Nanobody variants against a DUF2383 domain-containing protein

The target is a DUF2383 domain-containing protein from Flavobacteriaceae, or possibly one domain of it: MKTTLEEAKENSHEDIVNHLQQLLEKNYDAEAGYKKAMTDADSSQLKNFLKQQAVLRNRFATELDKEIRDLNETPKEKGSVTGSLHRTWIDIKTAVTGNDDEAVLEECIRGEKASVSEYEDALTNQQFPPKIQHTLTKQVDEVKATLHKVKSLEDLKD

The starting nanobody is: EVQLVESGGGVVQPGGSLRLSCAASGFNFNIFEMSWVRQAPGKGPEWVSSIGAYTGTTMYADSVKGRFTISRDNSKNTLYLQMNSLRPEDTALYYCAKDAIVSIEAPRSSQGTLVTVSS

Numbering runs sequentially along each chain, without an antibody scheme. The structures are modelled, so every effect on binding is a prediction and not a measurement.

The site is a helical surface. The nanobody's CDR1 lies against target Glu120, Leu123 and Gln133, with Glu33 reaching target Lys144 and His148. CDR2 runs along the target from His134 to Asp141, while CDR3 meets its Val116, Lys144, Leu147 and His148. Each design mutates the best nanobody so far, which I call the baseline.

The first design changes Phe32 to Lys in CDR1 and Thr55 to Met in CDR2. Phe32 rests against target Glu120, and Thr55 hydrogen-bonds to target Asp141 through both backbone and side chain. The predicted verdict is greatly reduced binding, and no reliable pose emerges. Losing either the ring or the hydroxyl could be responsible.

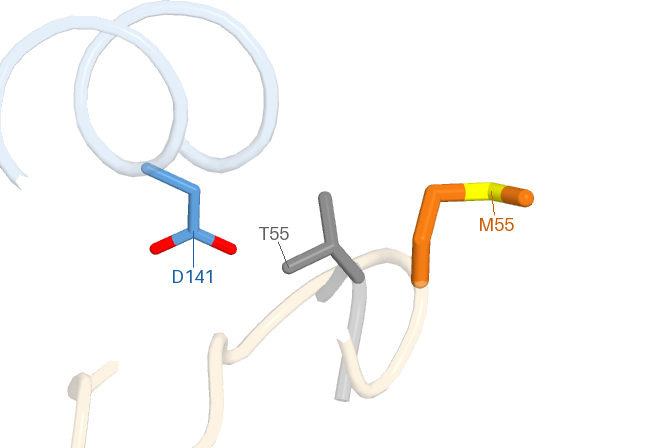
Thr55 to Met beside target Asp141, with the old side chain gray, the new one orange and the target blue. Here and below, any dashes link polar atoms that lie close in one sampled model; a bond that most other predictions lack is treated as absent in the text.

Next is Gly52 to Leu, at a CDR2 position that only grazes target Asp141. This variant outperforms the baseline in predicted binding, and Leu52 is carried forward. The leucine lies across target Asp141, Lys144 and Ala145, although the Thr55 side chain lets go of Asp141. Filling space that glycine left empty probably outweighs that loss.

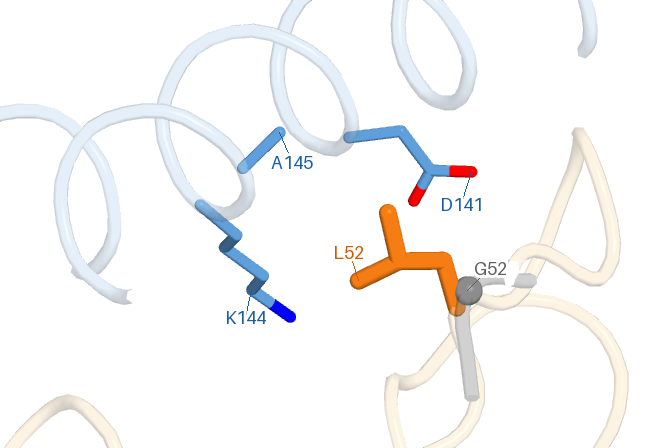
Gly52 to Leu with target Asp141, Lys144 and Ala145.

Ile31 to Arg in CDR1 comes with Ile101 to Val in CDR3. Ile31 touches target Leu123 and Gln133, and Ile101 touches target Leu147 and His148. The computed outcome is a loss of binding. Arg31 hydrogen-bonds to Gln133 and the Leu123 backbone but no longer packs against Leu123, while Val101 keeps both partners. Reduced nonpolar burial at either position may be the cost.

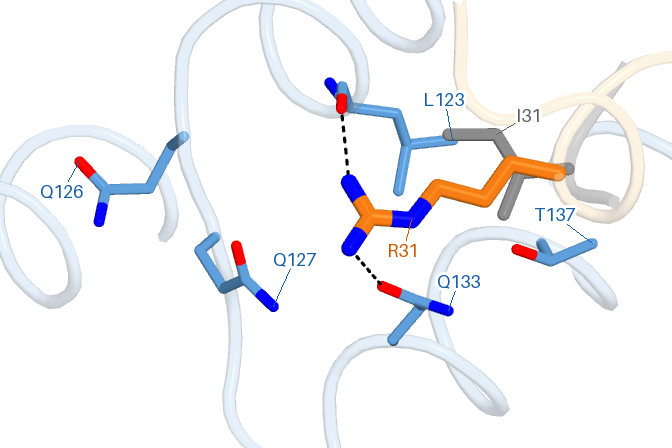
Ile31 to Arg with target residues including Leu123 and Gln133.

Phe32 to Leu replaces the ring lying against target Glu120. The verdict is weaker predicted binding. Leucine still reaches Glu120, and nanobody Glu33 gains a salt bridge to target Lys144, so the contacts do not explain the drop.

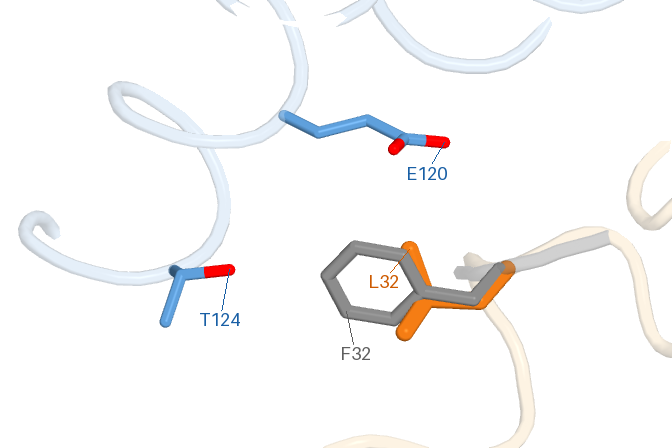
Phe32 to Leu with target Glu120 and Thr124.

Ala53 to Gly and Thr55 to Ser trim two CDR2 residues whose backbones hydrogen-bond to target Asp141. Predicted binding falls far below the baseline, and the nanobody cannot be placed with confidence. Both mutations may loosen the turn that presents those backbone groups.

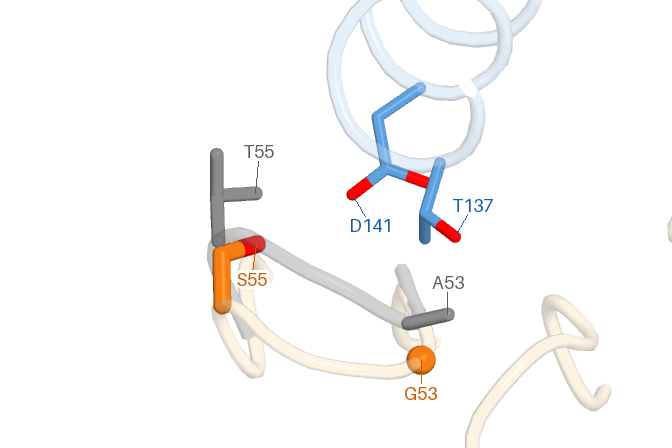
Ala53 to Gly and Thr55 to Ser, overlaid on the earlier pose near target Thr137 and Asp141.

Val102 to Leu lengthens a CDR3 side chain in contact with target Val116. The outcome is a predicted gain in binding, and Leu102 joins the baseline. It keeps Val116 and also reaches target Lys113, presumably burying some of the lysine's aliphatic stem.

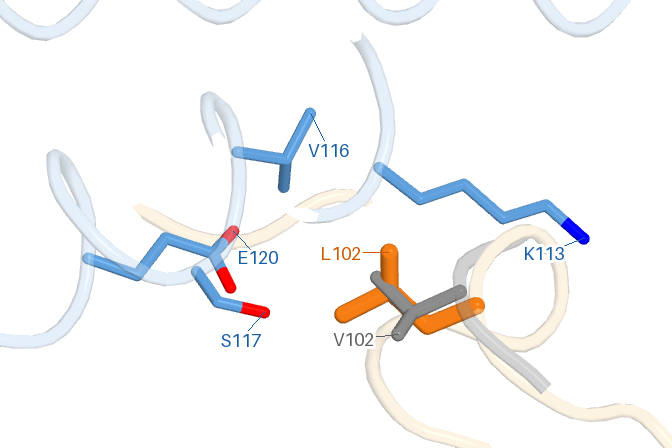
Val102 to Leu with target Lys113, Val116, Ser117 and Glu120.

Leu52 to Tyr is paired with Ala53 to Asn. In the baseline, Leu52 sits against target Asp141 and Lys144, and the Ala53 backbone bonds to Asp141. The computed verdict is much weaker binding, with no dependable pose. Crowding around Asp141 is plausible, though this pair cannot tell us which mutation matters.

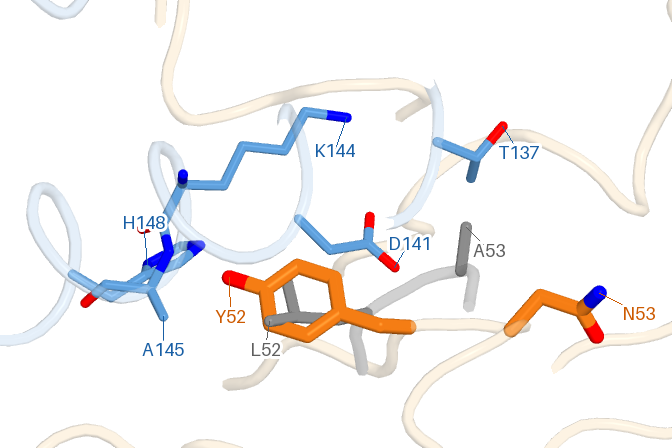
Leu52 to Tyr and Ala53 to Asn with target residues including Thr137, Asp141 and Lys144.

Ile101 to Gln puts an amide at the position contacting target Leu147 and His148. The variant is predicted to underperform the baseline by a wide margin, and its placement is uncertain. This patch probably wants a hydrocarbon side chain, which fits with valine having at least kept the contacts.

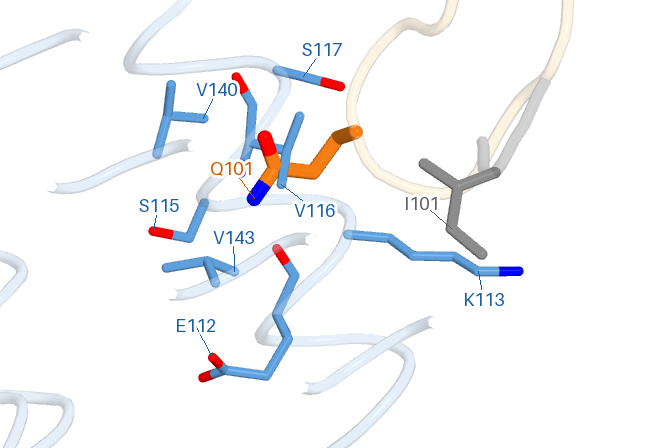
Ile101 to Gln, overlaid on the earlier pose, with target residues including Lys113, Val116 and Val140.

Ser50 to Phe enlarges a residue at the base of CDR2 that only brushes target His148. The outcome is a large loss of predicted binding. The ring does settle against His148, but nanobody framework residue Trp47 loses its own contact with that histidine. The added bulk seems to displace existing packing.

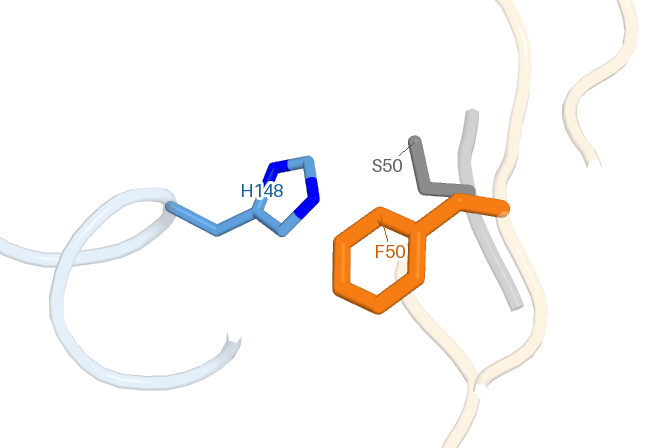
Ser50 to Phe with target His148.

Asp99 to Arg reverses a CDR3 charge that forms a salt bridge with target Lys144 but also lies near the like-charged target Glu120. The verdict is sharply reduced predicted binding, without a trustworthy pose. Arginine might suit Glu120, but it would give up the bridge and could repel Lys144.

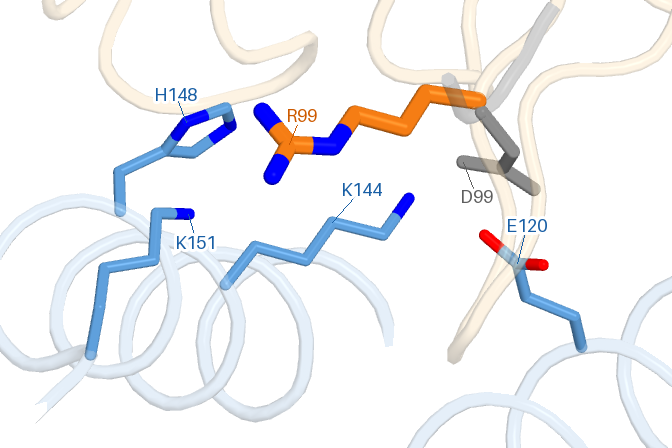
Asp99 to Arg, overlaid on the earlier pose, with target Glu120, Lys144, His148 and Lys151.

Leu52 to Tyr now comes alone, at the contact with target Asp141 and Lys144. Its modelled binding falls far short of the baseline. The nanobody adopts a different pose, with Tyr52 against target Arg110, suggesting that the ring does not fit the original space. Tyrosine could therefore account for the earlier double mutant's result, though that does not clear Asn53.

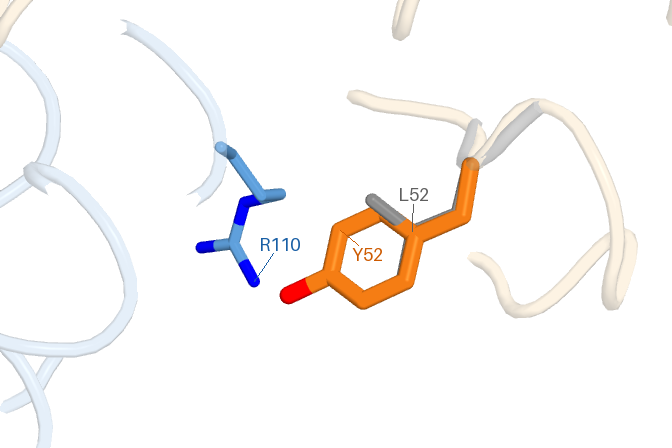
Leu52 to Tyr near target Arg110, with the previous nanobody overlaid on the new pose.

Asp99 to Met removes the charge between target Glu120 and Lys144. The computed outcome is a severe loss of binding, and no convincing pose is found. Relieving repulsion from Glu120 apparently cannot pay for the missing salt bridge.

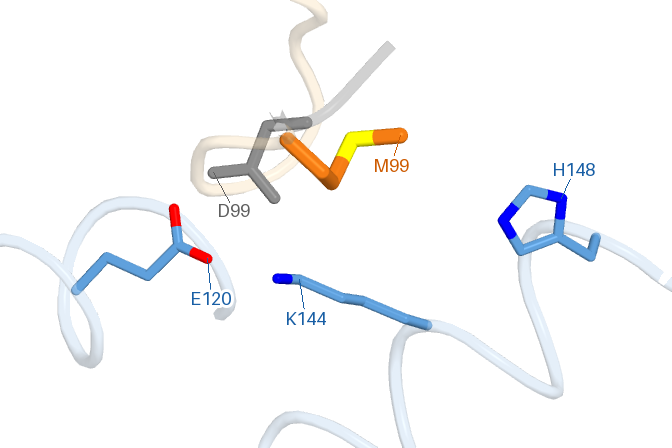
Asp99 to Met, overlaid on the earlier pose, with target Glu120, Lys144 and His148.

Ser103 to Asp and Pro107 to Ala alter two CDR3 residues that make no consistent contact with the target. The verdict is improved predicted binding, and both enter the baseline. Neither new residue makes a steady contact, but the Leu102 backbone gains a hydrogen bond to target Lys113. The loop may sit more favorably, though I cannot credit either mutation alone.

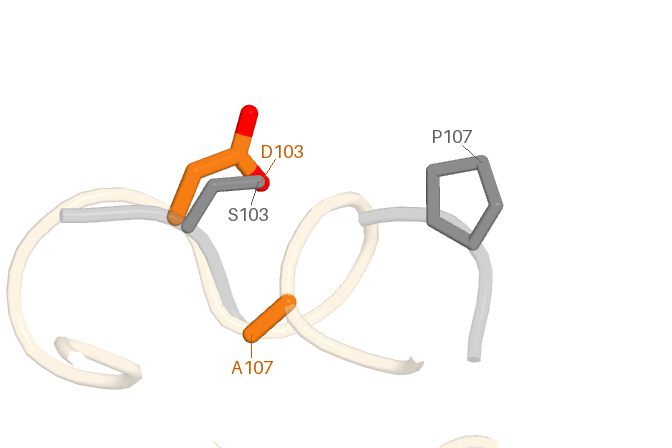
Ser103 to Asp and Pro107 to Ala, with no target residue near enough to draw.

Leu52 to Asn swaps the side chain against target Asp141 and Lys144 for a polar one of similar shape. The variant trails the baseline badly in predicted binding and has no well-defined pose. Together with tyrosine, this suggests that both size and nonpolar character matter here.

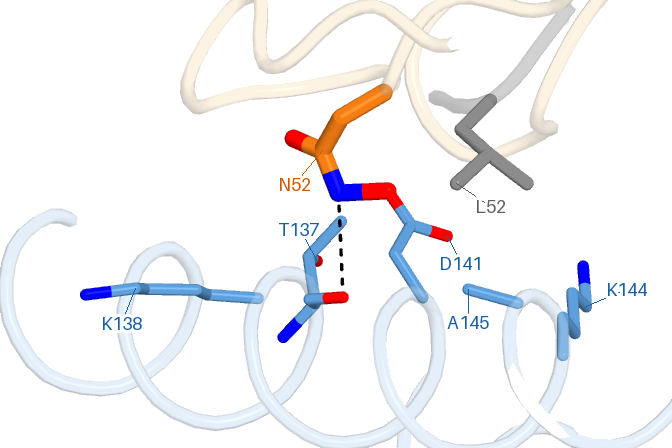
Leu52 to Asn with target residues including Asp141, Lys144 and Ala145.

Leu52 to His and Ala53 to Arg change that same packing residue and its neighbor, whose backbone bonds to target Asp141. The predicted outcome is a large loss of binding, with the docking unresolved. A polar ring at 52 or a long charged chain at 53 could each disturb the fit.

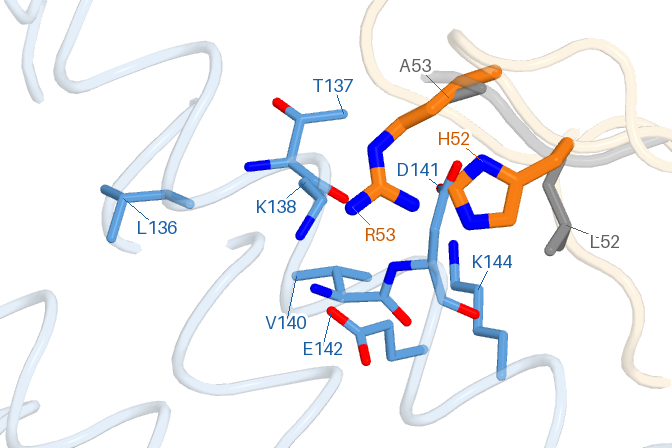
Leu52 to His and Ala53 to Arg, overlaid on the earlier pose, with target residues including Thr137, Asp141 and Lys144.

Asp99 to Lys places an amine where the carboxylate pairs with target Lys144 and approaches target Glu120. The modelled verdict is much poorer binding. Lys99 bridges to Glu120 instead, and CDR2 adds some packing, but two hydrogen bonds go: Leu102 to target Lys113, and the Thr55 side chain to target Asp141, which the baseline has by now regained. As with arginine and methionine, giving up the Lys144 bridge is the likely problem.

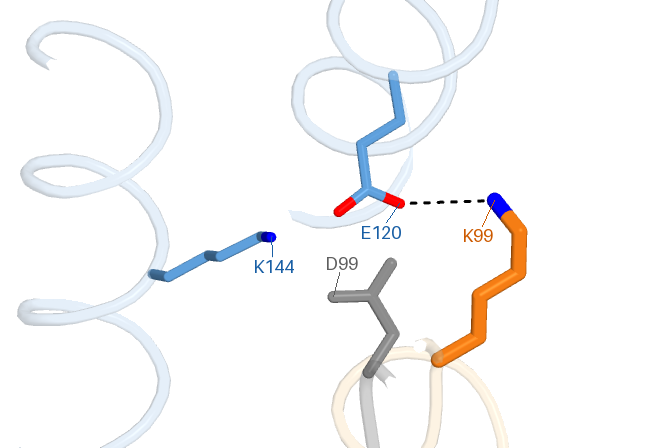
Asp99 to Lys with target Glu120 and Lys144.

Ala53 to Leu enlarges a residue that meets target Asp141 through its backbone. This variant greatly underperforms the baseline in predicted binding. Leu53 touches target Thr137 and nanobody Tyr54 leans on Asp141, but the aspartate loses its hydrogen bonds from the backbone at 53 and the Thr55 side chain. The larger residue probably pushes the turn out of register.

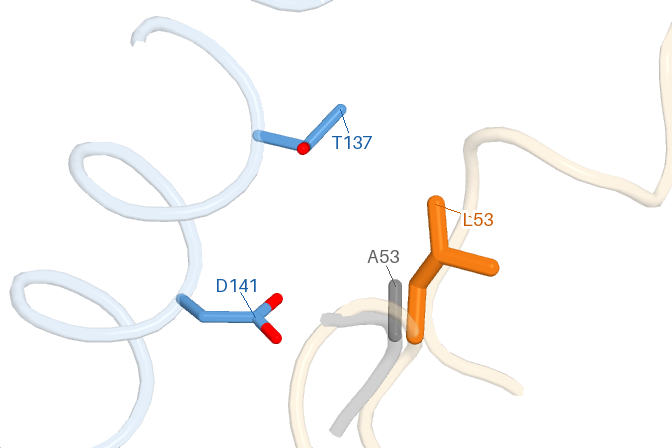
Ala53 to Leu with target Thr137 and Asp141.

The best design carries Gly52 to Leu, Val102 to Leu, Ser103 to Asp and Pro107 to Ala. It has a confidently modelled interface and is predicted to bind far better than the start. Its sequence is: EVQLVESGGGVVQPGGSLRLSCAASGFNFNIFEMSWVRQAPGKGPEWVSSILAYTGTTMYADSVKGRFTISRDNSKNTLYLQMNSLRPEDTALYYCAKDAILDIEAARSSQGTLVTVSS

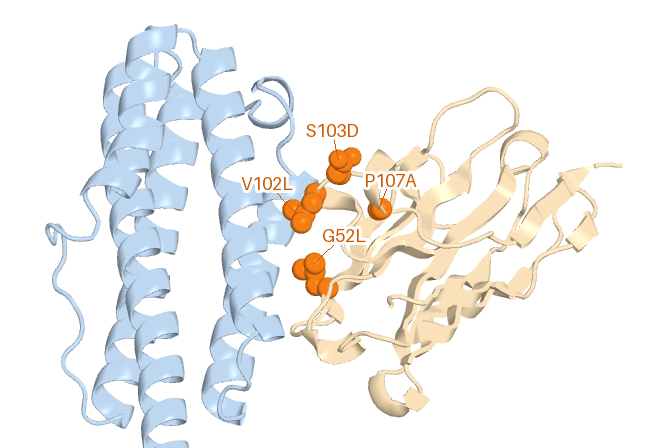
The final complex, with the target pale blue, the nanobody pale orange and the mutated side chains as orange spheres.

The predictions favor a binder that holds target Asp141 with the backbone of residues 53 to 55 and the Thr55 hydroxyl, keeps a small alanine at 53, and offers Asp99 to target Lys144. Around these polar contacts they favor fitted nonpolar side chains: Leu52 against target Asp141 and Lys144, Ile101 against Leu147 and His148, Leu102 against Lys113 and Val116, Phe32 against Glu120 and, less certainly, Ile31 against Leu123. Asp103 and Ala107 are favored as a pair. They disfavor added bulk at nanobody positions 50 and 53, aromatic or polar residues at 52, a polar residue at 101, and a neutral or positive one at 99. On this surface, a new contact is seldom predicted to help when it displaces an established one.